Client: What is the target, and where does the nanobody sit?

Consultant: It is an ArsR family transcriptional regulator from Chryseolinea, possibly just one domain. The site spans strands, neighboring loops and the C-terminal tail. Both structures and binding effects are computed, not measured, so they may be mistaken.

Client: Here are the sequences, numbered sequentially rather than by an antibody scheme.

Target: MNFENLITNDRRRKIFDAVMSQPGPFTIKQILSSAPDEGFNYYMVRELLQALTYRGFLTEESIRTNKAKGGRPTTLYILSKASR

Starting nanobody: QVQLVESGGGLVQAGGSLRLSCAASGSSFSIYGMGWYRQAPGKQRELVAAINIRDKTYYADSVKGRFTLSRDNAKNTVYLQMNSLKPEDTAVYYCNVFNGGKYWGQGTQVTVSS

Predicted complex (target, then binder):
């Protein structure tokens, strides 16, 4: 599956490069922290990650922190398939 | 399609060890990531460990340092080595391949007595 048509501008290219540089499974906060000077916001990153997930390149998993009190689960993203 | 068979569960005393196996047919683990999950009675299924296509791993905080995930691509099998087991590790354990499908087998029961 080809994802090149998702990379429609320089900012998406930089987000994509940050995603592909992650050493293992990652969160959106980790992407934001990896390139703080690039002007990414949470929603830009999430939009691209959701598109990559739909295309099968990422898997989303909901994980819970060990905090006893409420809080939303965190989404973990995992590179899940190679290009064929 | 993908067929997954979990094995290696059993009854063990706290502090003991077990090694779970997940054998896949039809698909190679070398081109997909995978995850081990567990579900205790009355609880939601949770991701315990995962390995991505670059062989990098994730572990839930509750098992980090005690569980080790490994892959044998020649046998199309992944393993979950579980050490220092605790009663709270008691659950049915499932594996799944990250290929877009959500196929759950019967799992393998792990019971840790105190």
């Amino acid at each position: 599956m080809n994802f090149e048509n998702l990379i429609t501008n320089d900012r998406r290219r930089k987000i994509f490069d940050a995603v592909m540089s992650q050493p293992g499974p990652f969160t959106i906060k980790q992407i934001l922290s990896s390139a703080p000077d690039e002007g990414f916001n949470y929603y830009m990153v999430r939009e691209l990650l959701q598109a990559l997930t739909y295309r099968g390149f990422l898997t989303e998993e909901s994980i819970r922190t060990n905090k006893a009190k409420g809080g939303r689960p965190t989404t973990l993203y995992i590179l899940s398939k190679a290009s064929r | 399609q993908v067929q997954l068979v979990e094995s290696g569960g059993g009854l063990v005393q706290a502090g003991g060890s077990l090694r779970l196996s997940c054998a896949a047919s039809g698909s190679s683990f070398s081109i997909y990531g995978m995850g081990w999950y567990r579900q205790a009675p009355g609880k939601q299924r949770e991701l315990v460990a995962a390995i991505n296509i670059r062989d990098k791993t994730y572990y839930a905080d509750s098992v980090k340092g005690r569980f080790t995930l490994s892959r044998d691509n020649a046998k199309n099998t992944v393993y979950l080595q579980m050490n220092s087991l605790k009663p709270e590790d008691t659950a049915v354990y499932y594996c799944n391949v990250f290929n877009g499908g959500k196929y759950w087998g019967q799992g393998t029961q792990v019971t840790v007595s105190s």

What holds them together?

Consultant: The binder's G33 and I53 form backbone hydrogen bonds with the target's S80 and L79. Its Y58 rests on P25, I63 and L76, its F98 on T59, I78 and S80, and its framework Y37 hydrogen-bonds to E61.

Client: Each round changes the parent, the best binder so far. What does G33->P/Y58->W/F98->L/G100->P do?

Consultant: It comes out ahead in the prediction and becomes the parent. In CDR1, P33 trades glycine's hydrogen bond for packing against the target's I78 and S80. In CDR2, W58 covers tyrosine's nonpolar patch with a larger ring. In CDR3, L98 leaves S80 but meets E61 and hydrogen-bonds to T59 through its backbone, while P100 grazes T59. Elsewhere, the binder's N52 gains contact with P25, Y37 stops packing against E61, and R54 loses a hydrogen bond to M20. Better nonpolar fit may explain the gain, but no change is isolated.

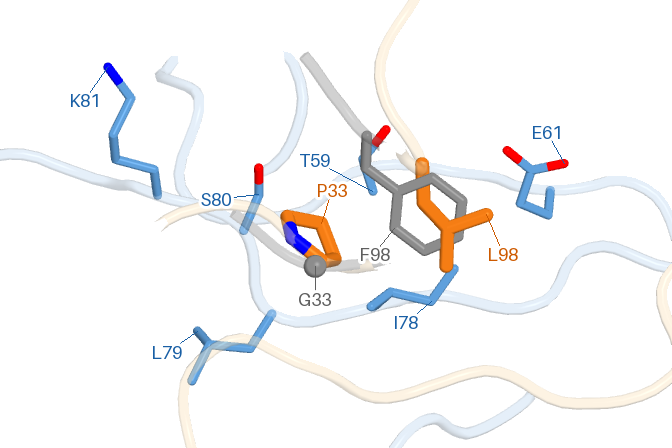
F98->L and G33->P near the target's T59, E61, I78 and S80, with old side chains gray, new ones orange and target residues blue. In every panel, a dashed line is a polar contact in that particular model; the description keeps to bonds found in a majority of the models.

Client: And F29->I/R54->Y/K56->G?

Consultant: This is a predicted gain, giving a new parent. Y54 lies against the target's L79 as arginine did, and its ring may suit leucine better. G56 only brushes the P23–P25 loop, where lysine pressed on P23 and G24. Position 29 has no lasting contact either way.

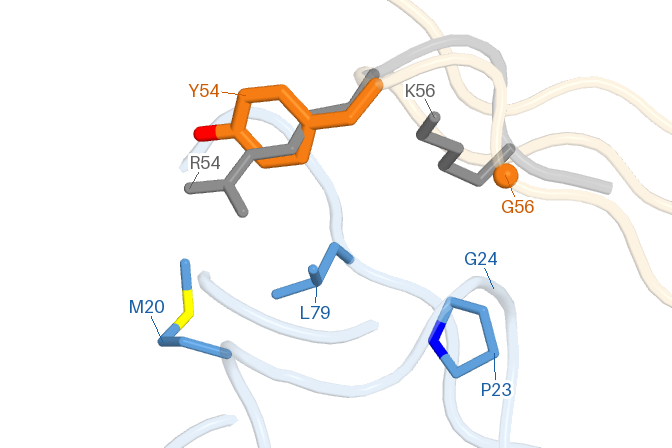
K56->G and R54->Y beside the target's M20, P23, G24 and L79.

Client: What about A50->I/N52->F/T57->N?

Consultant: It falls far behind in the prediction, with no reliable placement on the target, so explanations rest on the parent's contacts. The binder's N52 fits against the target's P25 and L79, with A50 and T57 near P25. Added bulk may crowd that spot.

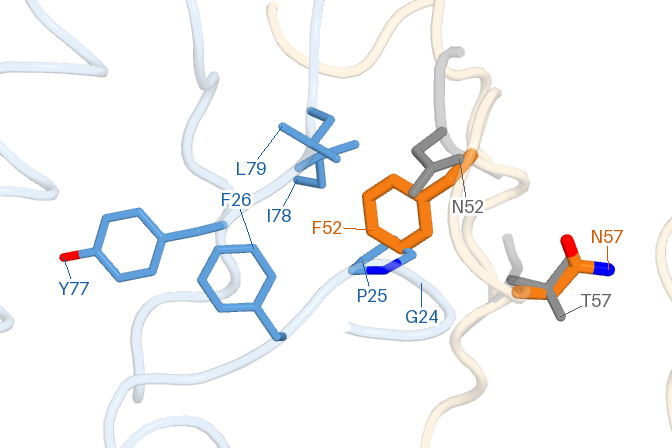
N52->F and T57->N near the target's P25 and L79.

Client: How does P33->G/Y54->R/G56->N/W58->Y fare?

Consultant: It is expected to hurt badly, and its pose is uncertain. The binder's G33, R54 and Y58 were all tolerated at the start, so the combination or the new asparagine beside the target's P23–P25 loop may be responsible.

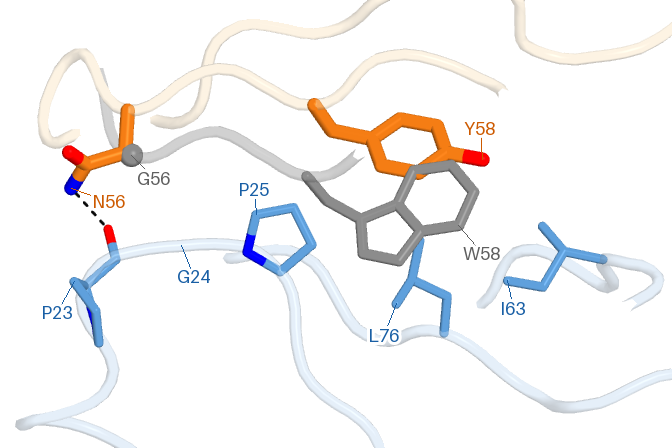
W58->Y and G56->N by the target's P23, P25, I63 and L76.

Client: What happens with P33->S/T57->L/L98->Y?

Consultant: It is a predicted loss. S33 hydrogen-bonds to the target's L79 backbone and S80 but gives up proline's packing on I78. Y98 lies against T59, E61 and I78 without leucine's backbone bond, and position 57 stays marginal. The binder's Y37 and Y54 add contacts with E61 and M20. New hydrogen bonds need not pay off, since they replace bonds to water.

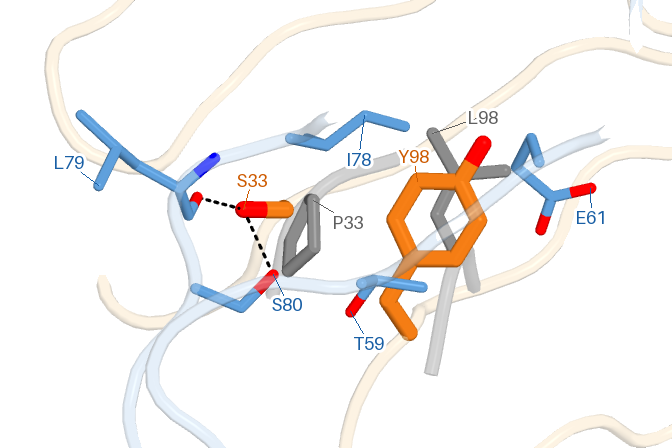
L98->Y and P33->S near the target's T59, E61, I78, L79 and S80.

Client: And I53->Q/Y54->F/P100->D?

Consultant: That is predicted to destabilize the complex severely, leaving no dependable pose. Polar glutamine may poorly replace the binder's I53 along the target's L79–K81. Phenylalanine drops the hydroxyl beside L79, and aspartate brings charge near T59.

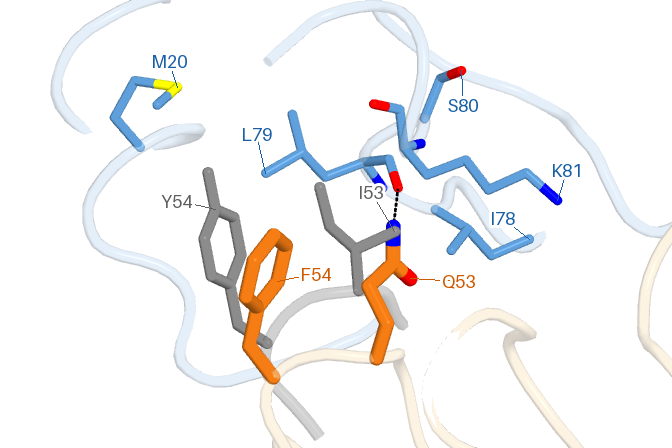
Y54->F and I53->Q along the target's L79, S80 and K81.

Client: What of I31->Y/G56->M/T57->L/W58->M?

Consultant: The predicted loss is large, and the placement unclear. Flexible methionine may not match the binder's W58 over the target's P25, I63 and L76. The other changes enlarge residues that only skim K81 or the P23–P25 loop.

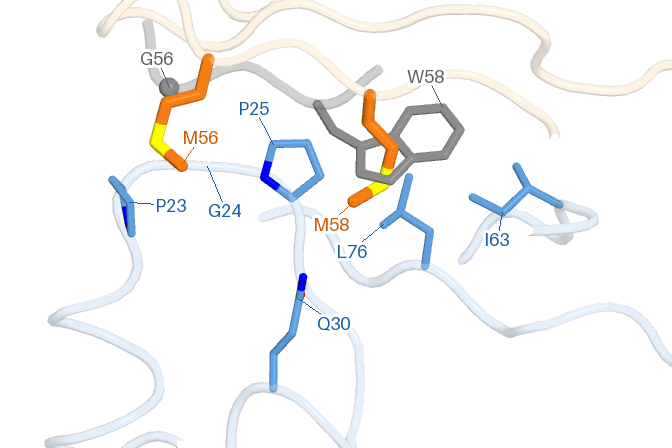
W58->M and G56->M near the target's P23, P25, I63 and L76.

Client: How about N52->H/W58->N/L98->K?

Consultant: It comes out far behind in the prediction, without a settled pose. Asparagine removes the binder's large ring from the target's nonpolar patch, and histidine adds bulk by P25 and L79. Lysine could pair with E61, but puts charge where leucine met I78.

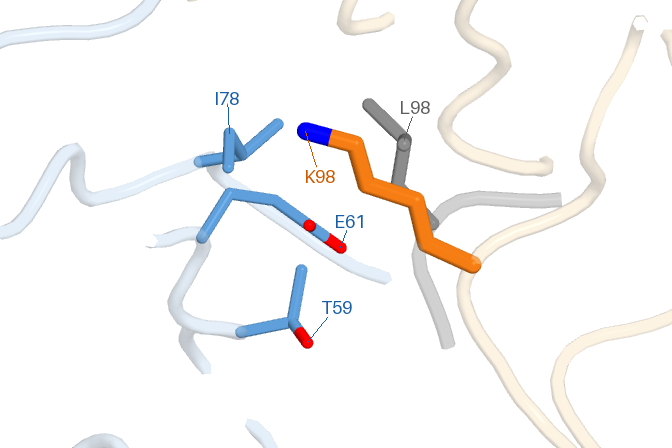
L98->K beside the target's T59, E61 and I78.

Client: And N52->F/I53->L/G56->F/L98->M?

Consultant: A steep predicted loss follows, with no trustworthy arrangement. The binder's positions 53 and 98 stay nonpolar but change shape, while two new rings may crowd the target's P25. Hydrophobicity alone seems insufficient.

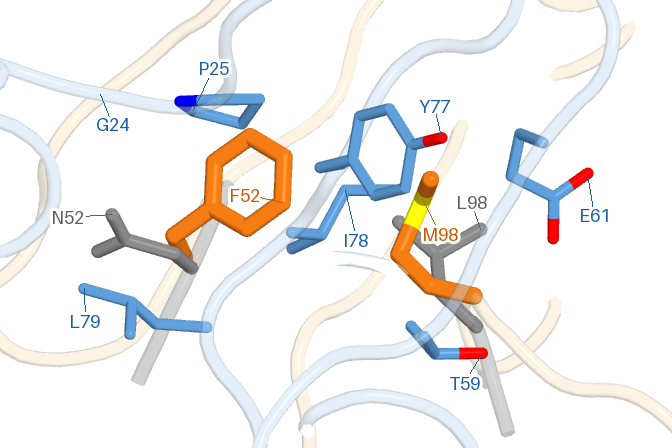
N52->F and L98->M near the target's P25, E61, I78 and L79.

Client: What does A50->E/I53->V/G56->N/N99->S do?

Consultant: It is expected to hurt greatly, and the docking is unresolved. Glutamate puts charge near the target's nonpolar P25, valine shortens the side chain along L79–K81, and asparagine fills glycine's space. Any could matter. The binder's N99 only grazed T59 and S80.

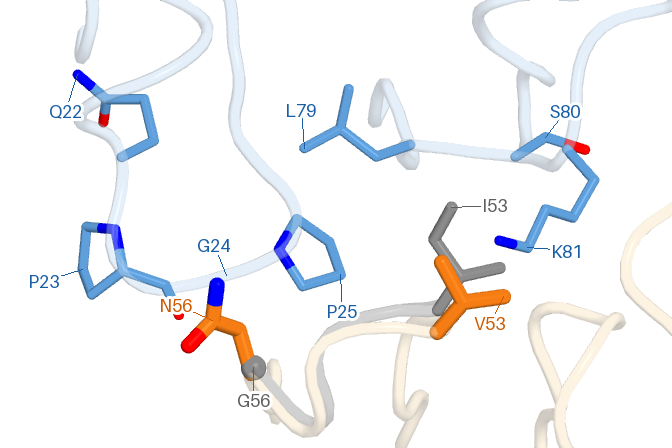
I53->V and G56->N near the target's P23–P25 and L79–K81.

Client: What about W58->V/N99->G/K102->Y?

Consultant: This is predicted to destabilize the complex sharply, with no clear pose. Valine probably cannot span the target's P25, I63 and L76, and tyrosine removes the salt bridge from the binder's K102 to E61. Glycine may also loosen CDR3.

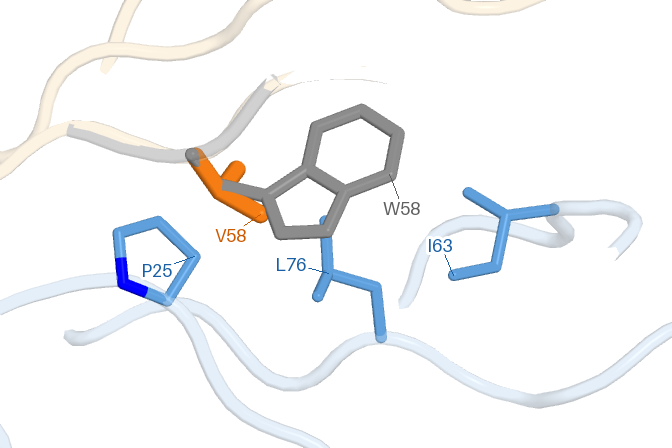
W58->V facing the target's P25, I63 and L76.

Client: And I31->Q/I53->L/G56->D?

Consultant: It lands far behind in the prediction and cannot be placed reliably. Aspartate brings charge to the target's uncharged P23–P25 loop, and leucine branches differently against L79–K81. The binder's I31 made only a glancing contact with K81.

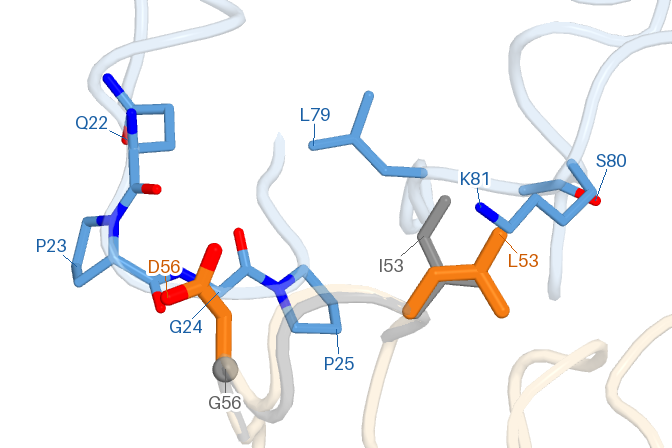
I53->L and G56->D near the target's P23–P25 and L79–K81.

Client: How does I31->Q/P33->T/W58->M fare?

Consultant: The prediction shows a heavy loss and an uncertain pose. Besides changing peripheral I31, the binder gives up its proline against the target's I78 and S80 and its tryptophan over P25, I63 and L76, plausibly weakening both patches.

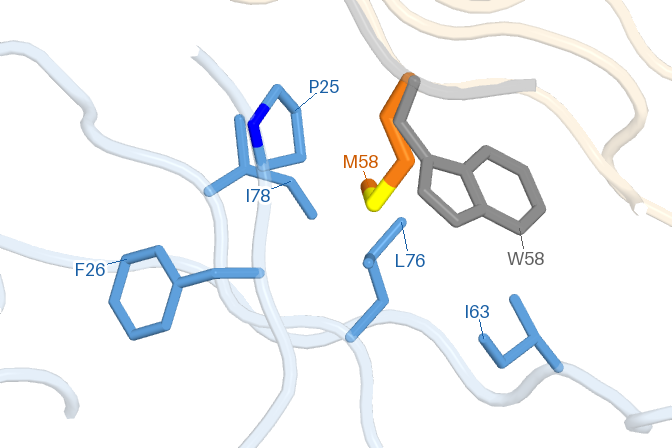
W58->M near the target's P25, I63 and L76.

Client: What happens with I53->T/Y54->W/P100->K?

Consultant: It comes out behind in the prediction. T53 hydrogen-bonds to the backbone of the target's K81 but loses isoleucine's packing on L79 and S80. W54 spreads over M1 and L79–K81, while K100 loses proline's light touch on T59. The broader ring apparently does not compensate.

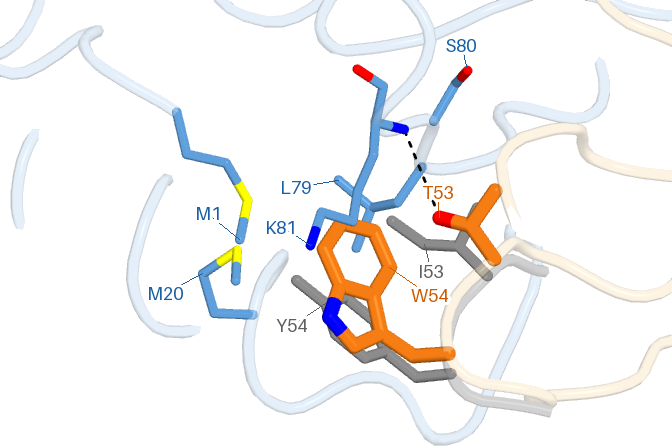
Y54->W and I53->T by the target's M1, L79, S80 and K81.

Client: And Y54->I/G56->K/W58->Y/P100->G?

Consultant: It is expected to hurt considerably, leaving the placement in doubt. The binder loses its ring on the target's L79, shrinks the one over P25 and loses proline's stiffness in CDR3. K56, Y58 and G100 coexisted at the start, so context probably matters.

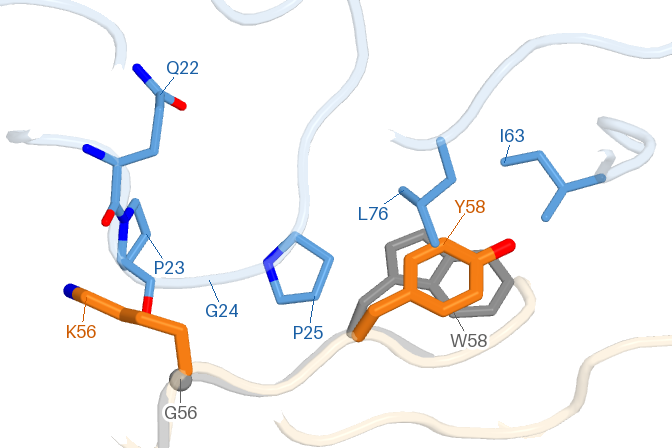
W58->Y and G56->K near the target's P23, P25, I63 and L76.

Client: What about I31->N/Y32->K/N99->S?

Consultant: That is predicted to stabilize the complex and is carried forward. The binder's position 31 shifts its faint contact from the target's K81 to S80, and position 99 from T59 and S80 to T59 and E61. Position 32 has no persistent contact before or after. The binder's I53 gains a backbone hydrogen bond with L79, as at the start, which may help, but the changed residues' own contacts explain little.

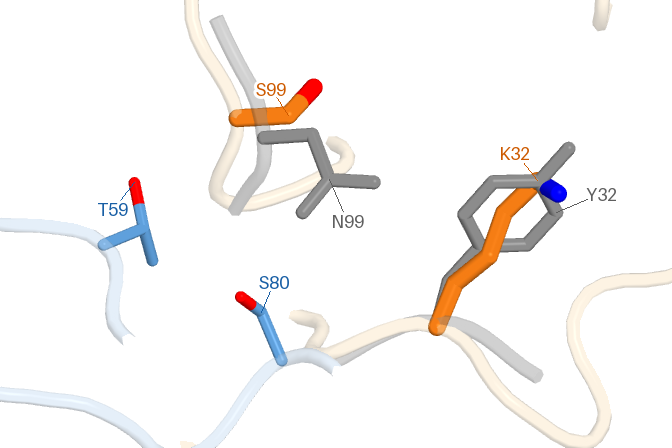
N99->S and Y32->K with the target's T59 and S80.

Client: Which design is best overall?

Consultant: This one, combining rounds 1, 2 and 16. It comes out far ahead of the start in the prediction, with a confidently modelled interface.

Final nanobody: QVQLVESGGGLVQAGGSLRLSCAASGSSISNKPMGWYRQAPGKQRELVAAINIYDGTWYADSVKGRFTLSRDNAKNTVYLQMNSLKPEDTAVYYCNVLSPGKYWGQGTQVTVSS

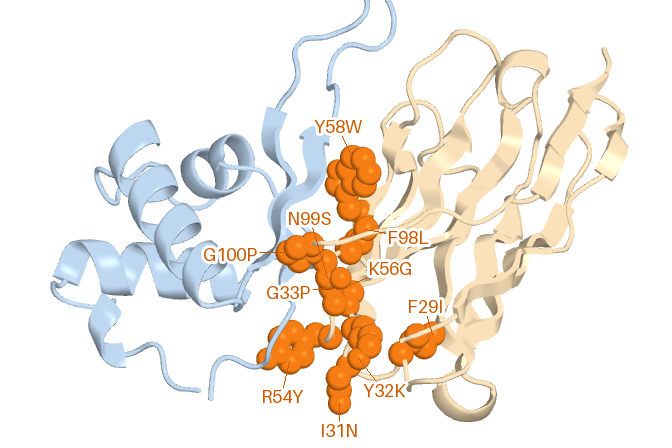
The final complex, with the target pale blue, the binder pale orange and changed side chains as orange spheres.

Client: So what does this target want?

Consultant: The predictions favor shaped nonpolar contacts: the binder's W58 over the target's P25, I63 and L76, P33 and L98 against I78, and I53 and Y54 along L79, with compact N52 by P25 and L79. Backbone hydrogen bonds tie I53 to L79 and L98 to T59. The target's E61 takes a salt bridge from K102 and a hydrogen bond from Y37. From the framework, L47 also lies against E61 and I63, and Q44 hydrogen-bonds to R64.

The predictions disfavor bulk at the binder's 50 and 52, replacing G56, shrinking W58, and polar residues at 33 or 53. Since the changes always came in groups, these are trends rather than single-residue rules.